A nanobody against a Plastoroseomonas hellenica response regulator, residue by residue

Our target was a response regulator from Plastoroseomonas hellenica, possibly one domain of it, and the binder was a nanobody. Everything I describe, the structures as well as the outcomes, was computed by models, and nothing was measured at the bench.

The target sequence: MDKKAAVLVVEDEWPIAEMIAHILRRLGYEVLGEAPSVRVAMDMIDGGPDLALLDIQLGRETSYPVADELARRGIPFAFVTSYSRQDLPERFARCLLLSKPFGERALQGLLNELQQARLTGSAGA

The starting nanobody: QVQLQESGGGLVQAGGSLRLSCAASGSTSSIRNTDWDRQAPGKQRELVATINRIGYTYYADSVKGRFTISRDNAKNTVYLQMNSLKPEDTAVYYCNAHLGPLPDDEAAYWGQGTQVTVSS

Backbone model:
């Protein structure tokens, strides 16, 4: 059975990361990795994720450098966070954001939008 | 291809309201985000508001609470409702469409712009 896409999960709270990973696998996605920090996430980006899900607050740092690198590499991503959309830096104004807490249906909807955006962007090339 | 047509600009007194329209035609299903940008004389173009296909919105700090972006899918039209207008809102307003998946992708299509002038 083919996986829909390989997803990088950037989340420092292990139970939340595992919950997201579990939902991803049930929905037919491959989990490329679960990164608790910017440094680990940057290393895992080299593994070639198709999509990424980022919490904004990772302990004492933010995931914004990871988001910038994903954008530079052309990898679509969304924030999964307790931050509001209006708190985002302007450069991320068009990013998808899923608010915590969330259910599987909401995460599935977010992933469908990311997957569709990835395929539409590829069709334009 | 996508074609964008702005309308609704004009002269209005401070405190007044205007509603801008951005009608899209062509391959509109490919649009991920529709933006309103503005450019005042001697200033850099700036993002005012954006709306995506599922209705999520973002606003520049300078317009939060006063402007509302919305979409009518049946008419393929995006609106910018501008309330409590101030002289500093005076600018040419442009709608533009983003097709790419990335937050920093350049707009693929632009309208010609519509002038909004707010007098004191």
């Amino acid at each position: 059975m083919d996986k829909k896409a390989a997803v990088l999960v950037v989340e420092d709270e292990w139970p939340i990361a595992e919950m997201i990973a579990h939902i991803l696998r049930r929905l037919g996605y491959e989990v490329l990795g679960e990164a608790p920090s910017v440094r680990v996430a940057m290393d895992m980006i080299d593994g070639g994720p198709d999509l990424a899900l980022l919490d904004i607050q990772l302990g004492r740092e933010t995931s914004y450098p990871v988001a910038d690198e994903l954008a530079r590499r052309g990898i679509p991503f969304a924030f999964v966070t307790s931050y509001s959309r209006q708190d985002l830096p302007e450069r991320f104004a068009r990013c998808l954001l899923l608010s915590k807490p969330f259910g599987e249906r909401a995460l599935q909807g977010l992933l469908n939008e990311l997957q569709q955006a990835r395929l539409t962007g590829s069709a334009g090339a | 291809q996508v074609q964008l047509q702005e309308s609704g600009g004009g002269l209005v007194q401070a405190g007044g309201s205007l509603r801008l329209s951005c009608a899209a035609s062509g391959s509109t299903s490919s649009i991920r985000n529709t933006d309103w940008d503005r450019q005042a004389p001697g200033k850099q173009r700036e993002l005012v508001a954006t709306i995506n296909r599922i209705g999520y919105t973002y606003y520049a700090d300078s317009v939060k609470g006063r402007f509302t972006i919305s979409r009518d899918n049946a008419k393929n039209t995006v609106y910018l409702q501008m309330n409590s207008l101030k002289p500093e809102d005076t600018a040419v307003y442009y709608c533009n469409a983003h097709l790419g998946p990335l937050p920093d992708d350049e707009a693929a299509y632009w309208g010609q712009g519509t002038q909004v002038t707010v007098s004191s």

Residues are numbered sequentially along each chain, so the nanobody numbers follow no antibody scheme.

In the starting model, the nanobody sat on a surface built from the target's 88 to 97 stretch, flanked by helix residues around Ala71, Arg85 and Glu113 to Ala117. Arg94 of the target lay near the middle, with binder Asp35 forming a salt bridge to it and His98 a hydrogen bond. On one side, binder Tyr56 and Tyr58 lay against target Arg85, and Tyr58 also reached Glu90 and Ala93. On another, binder Arg53 paired with target Glu113. The third CDR supplied Pro101, Leu102 and Pro103, which covered a mostly nonpolar patch including Pro76, Phe77 and Phe92. This was our first working design, and each round tested one mutation on whatever the working design then was.

The first round was Y58V, in the second CDR. For the Y58V variant, binding to the target probably deteriorated, and by a large margin, so the working design stayed as it was. Tyr58 had rested on target Arg85, Glu90 and Ala93, while its side chain hydrogen-bonded to the backbone of Leu88. With valine, the model could not settle on a reliable placement. The likely reason is that valine has neither the aromatic ring nor the hydroxyl.

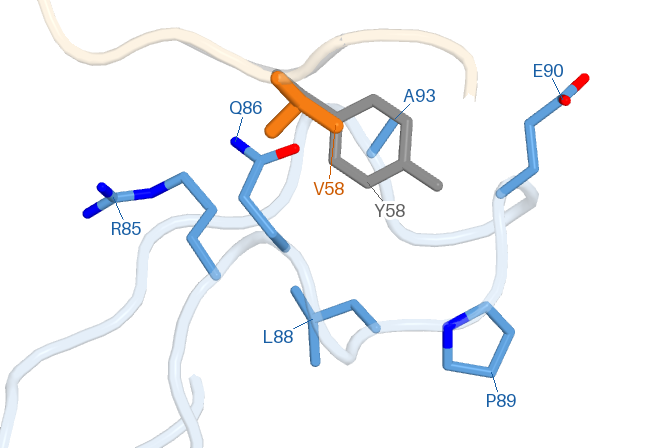
In this close-up of Y58V, laid onto the earlier design's pose, the old side chain is gray, the new one orange and the target's residues, including Arg85, Leu88 and Glu90, blue. Dashes in these pictures mark polar contacts in a single prediction; the text goes by what most predictions agree on, which may be fewer bonds.

Next came R53K, also in the second CDR. Computed for R53K: essentially unaltered binding to the target. It was not adopted. Arg53 had made a salt bridge to target Glu113 and a hydrogen bond to Gln116. Lysine kept the positive charge but held no lasting contact in the model. Since the prediction hardly moved, those arginine contacts may have contributed little to it.

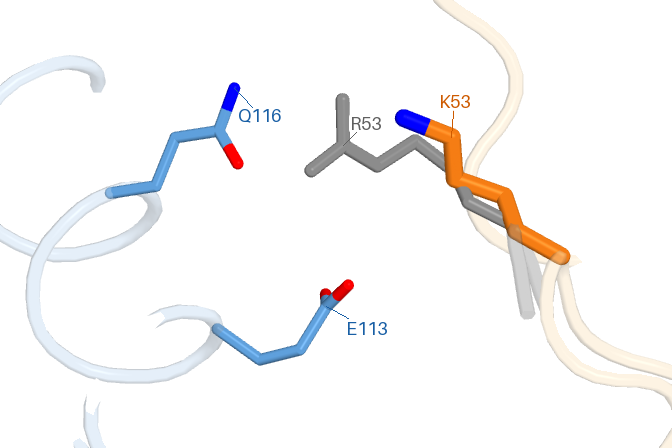
Close-up of R53K with target residues Glu113 and Gln116.

The third round took us to the third CDR, with H98R. With the H98R variant in place, the binder was predicted to bind the target much more loosely, and we kept the histidine. His98 had packed against target Arg94 and hydrogen-bonded to it. The arginine version gave no dependable pose. A plausible cause is charge: it put a second positive group where the target already had one.

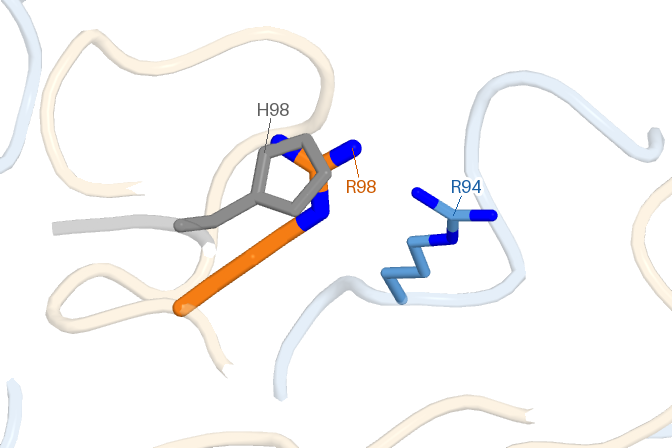
Close-up of H98R with target residue Arg94.

Then Y56L. It was evaluated for its effect on binding to the target, and the computed call was strongly unfavorable; the working design was unchanged. Tyr56 had lain against target Arg85. Leucine is greasy but not aromatic, and the model lost its confidence in the complex. An aromatic ring can stack favorably on a positively charged arginine, which may be what leucine could not replace.

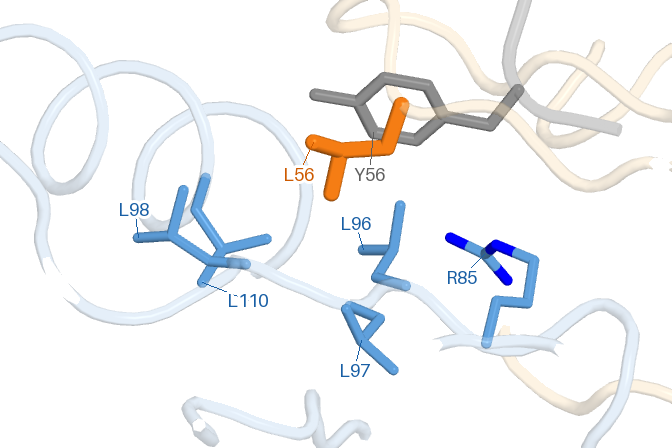
Close-up of Y56L with target residues including Arg85, Leu96 and Leu97.

S30Y, in the first CDR, was a mutation at a residue with no lasting target contact to begin with. What the S30Y variant was predicted to do to binding, relative to the working design, was reduce it greatly. It was dropped. No trustworthy pose came out, and the contacts don't say why. Tyrosine is much bulkier than serine, so crowding is possible, but that is only a guess.

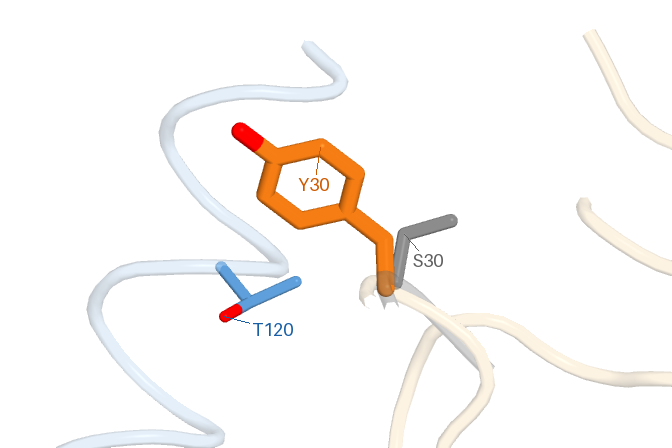
Close-up of S30Y, laid onto the earlier design's pose, with target residue Thr120.

Round six was R32I, again in the first CDR. For the R32I variant, binding to the target probably deteriorated, again by a lot, so Arg32 remained. In the model, Arg32 had rested on target Ala117. Isoleucine could in principle rest on an alanine too, yet the pose became unreliable. Target Glu113 is close by, so losing a positive charge near an acidic residue may have mattered, although no salt bridge between the two was seen at this stage.

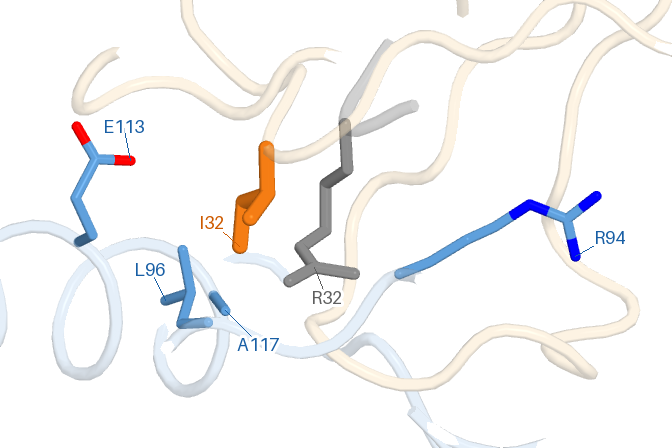
Close-up of R32I with target residues including Arg94, Glu113 and Ala117.

In the seventh round we looked at T57E. Computed for T57E: weaker binding to the target, a plain loss rather than a drastic one. The threonine stayed. Its backbone had hydrogen-bonded to target Gln86. With glutamate, that bond was gone, and only glancing contact with Arg85 and Gln86 remained. Tyr58 picked up packing on Gln86, while Pro101 lost its packing on Pro76. Glutamate's negative charge might have suited Arg85, but the model showed no salt bridge, so the lost hydrogen bond is the simpler explanation.

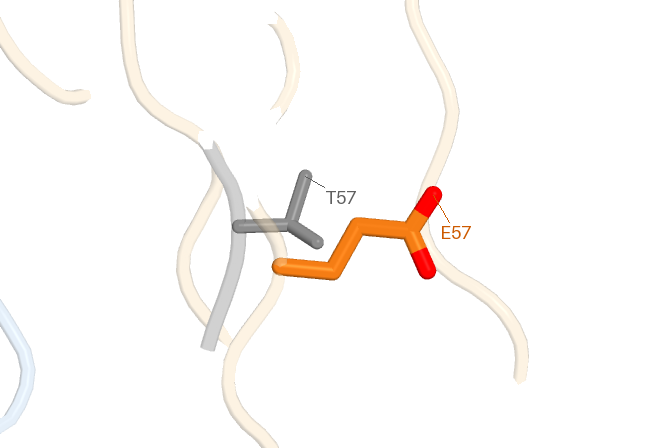
Close-up of T57E, where no target residue is close enough to be drawn.

We returned to position 58 with Y58H. With the Y58H variant in place, the binder was predicted to bind the target far more loosely, and the tyrosine was retained. Histidine is aromatic and polar, but smaller than tyrosine and without its phenol group. It gave no reliable pose against the Arg85, Glu90 and Ala93 surface. Perhaps this spot needs tyrosine's full reach, not just any ring.

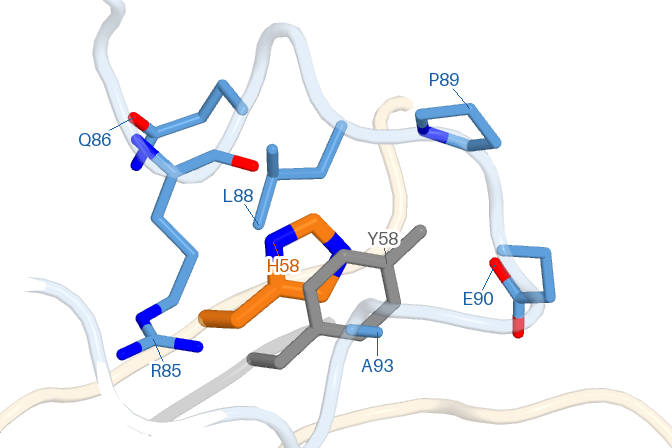
Close-up of Y58H with target residues including Arg85, Leu88 and Glu90.

Round nine was P101V, in the third CDR. It was evaluated for its effect on binding to the target, and the computed call was favorable, by a large margin. It became the new working design, so every later round carried Val101. Proline had touched target Pro76 and Ala117; valine kept both and added Leu96. Tyr58 also gained packing on Gln86. A branched, nonpolar side chain probably filled this greasy pocket better.

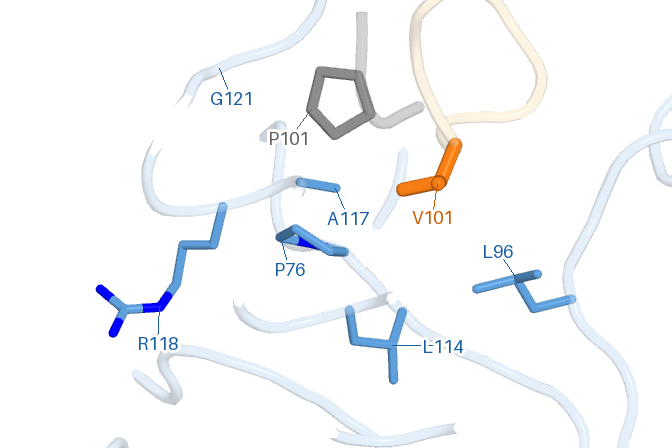
Close-up of P101V with target residues including Pro76, Leu96 and Ala117.

On that new background we tried Y58P. What the Y58P variant was predicted to do to binding, relative to the working design, was reduce it severely. Tyr58 stayed. By now its side chain hydrogen-bonded to the backbone of both Leu88 and Glu90, and its ring packed on Arg85, Gln86, Glu90 and Ala93. Proline can offer neither the ring nor the hydroxyl, and the pose was no longer dependable.

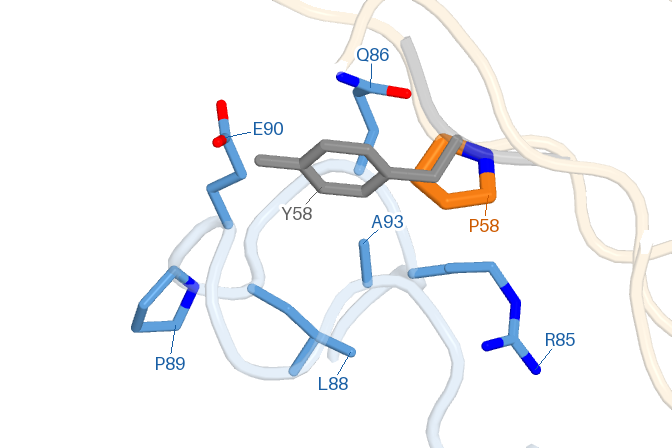
Close-up of Y58P, laid onto the earlier design's pose, with target residues including Arg85, Gln86 and Glu90.

Then N52M, in the second CDR. For the N52M variant, binding to the target probably deteriorated, and heavily, so it was not kept. Asn52 had only grazed target Arg85. Methionine packed on Arg94, Cys95 and Leu96, and neighboring Ile54 and Tyr56 gained contacts as well. On paper that looks richer. But Tyr58 lost its hydrogen bond to the Leu88 backbone and its packing on Gln86, so the new contacts may have come at the expense of an important one.

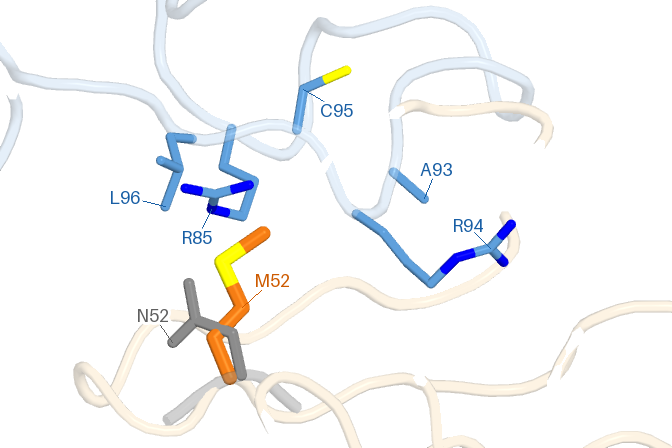
Close-up of N52M with target residues including Arg85, Arg94 and Leu96.

The same position was tested with N52K. Computed for N52K: much weaker binding to the target. Asn52 was kept. This time there was no reliable pose to read. Lysine brought a positive charge close to target Arg85 and Arg94, so repulsion is a reasonable suspicion.

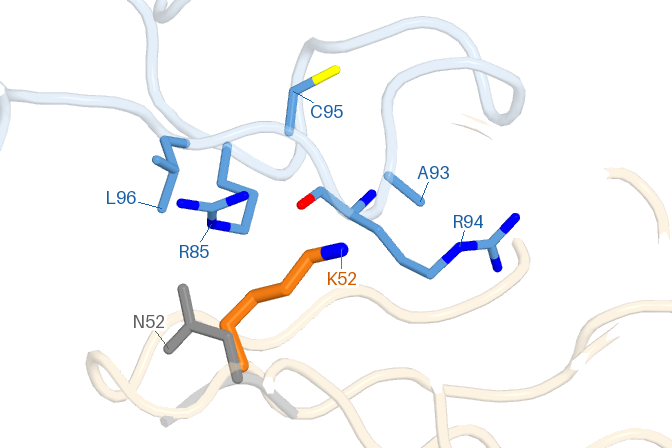
Close-up of N52K, laid onto the earlier design's pose, with target residues including Arg85, Arg94 and Leu96.

H98R came round again, now alongside Val101. With the H98R variant in place, the binder was predicted to bind the target much more loosely, as on the earlier background, and His98 stayed. Here the model did place the arginine, packed on target Arg94 with the two like charges close together. Leu47 gained packing on Arg94, which evidently did not compensate. Like-charge repulsion fits both attempts.

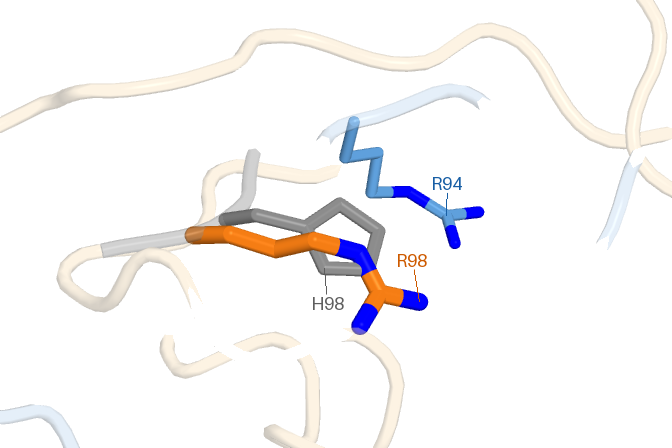
Close-up of H98R on the later background, with target residue Arg94.

Round fourteen was P103F, in the third CDR. It was evaluated for its effect on binding to the target, and the computed call was unfavorable, though not drastically so. Pro103 was retained. It had packed on target Ala71, Phe77, Phe92 and Cys95. Phenylalanine kept all of those, added Asp68 and Arg91, and its backbone hydrogen-bonded to Arg94. The contacts, then, do not explain the loss. The larger ring may carry a cost that a contact list cannot show.

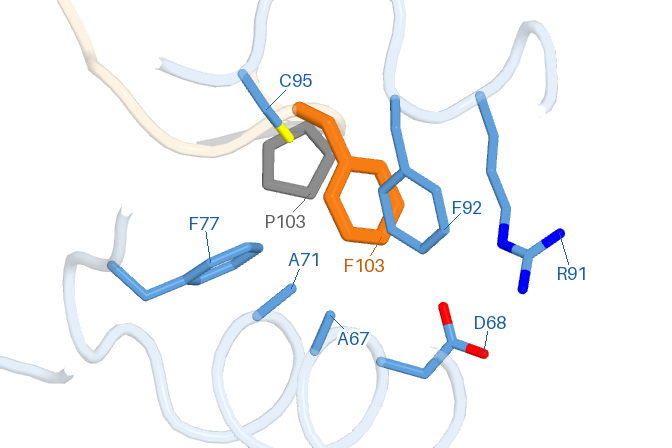
Close-up of P103F with target residues including Ala71, Phe77 and Phe92.

Next door was D104N. What the D104N variant was predicted to do to binding, relative to the working design, was improve it, a plain gain. It was adopted alongside Val101. Asp104 had only brushed target Ala71. Asparagine, similar in size but uncharged, packed on Ala71 and its side chain hydrogen-bonded to that residue's backbone, which probably accounts for the gain.

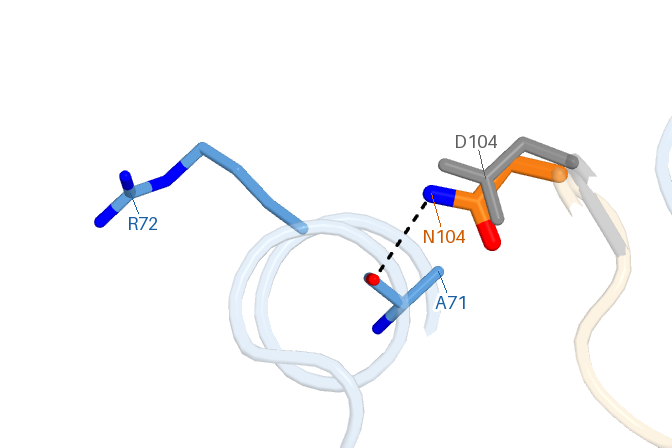
Close-up of D104N with target residues Ala71 and Arg72.

R32L followed. For the R32L variant, binding to the target probably deteriorated, to a plain degree, and Arg32 was kept. In this background Arg32 made a salt bridge to target Glu113 as well as packing on Ala117. Leucine, with no charge, was left with faint contact to both.

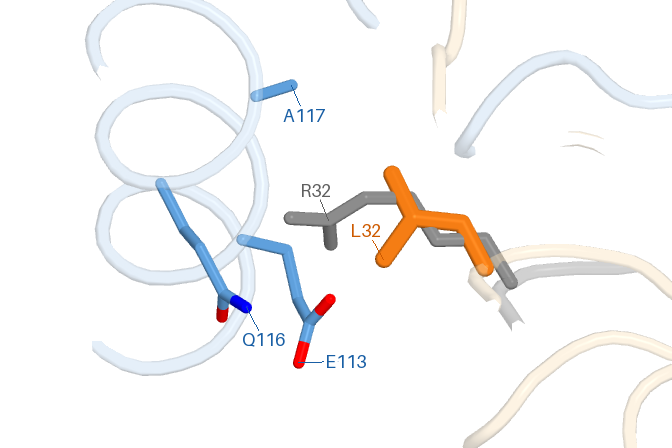
Close-up of R32L with target residues Glu113, Gln116 and Ala117.

That was the last round. The best design overall was the starting nanobody with P101V + D104N, predicted to bind far better than the start, with a confidently modelled interface.

The final nanobody: QVQLQESGGGLVQAGGSLRLSCAASGSTSSIRNTDWDRQAPGKQRELVATINRIGYTYYADSVKGRFTISRDNAKNTVYLQMNSLKPEDTAVYYCNAHLGVLPNDEAAYWGQGTQVTVSS

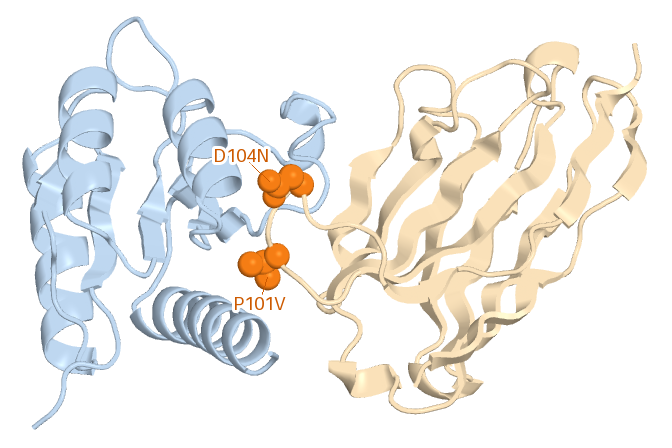
The whole final complex, with the target pale blue, the binder pale orange, and the side chains that differ from the start shown as orange spheres.

So what does this target seem to want? The predictions favor a tyrosine at binder position 58, against Arg85 and Glu90, with its hydroxyl free to reach the nearby backbone; valine, histidine and proline all failed there. They favor keeping Tyr56 on Arg85, where leucine did badly. They favor a positive charge at position 32, facing Glu113, since both isoleucine and leucine lost ground. Position 53 looks more forgiving, with lysine about as good as arginine. Around Arg94, keep Asp35, which was never varied, and keep His98 rather than arginine. Against Pro76, Leu96 and Ala117, a compact nonpolar side chain such as valine at 101 suits the surface, and at 104 a neutral asparagine that can hydrogen-bond to the Ala71 backbone beat aspartate. Avoid adding positive charge beside Arg85 and Arg94, and be wary of bulk at 30 and 103, though the reasons there are unclear. Above all, don't just tally contacts: N52M and P103F both gained some and were still predicted to bind worse.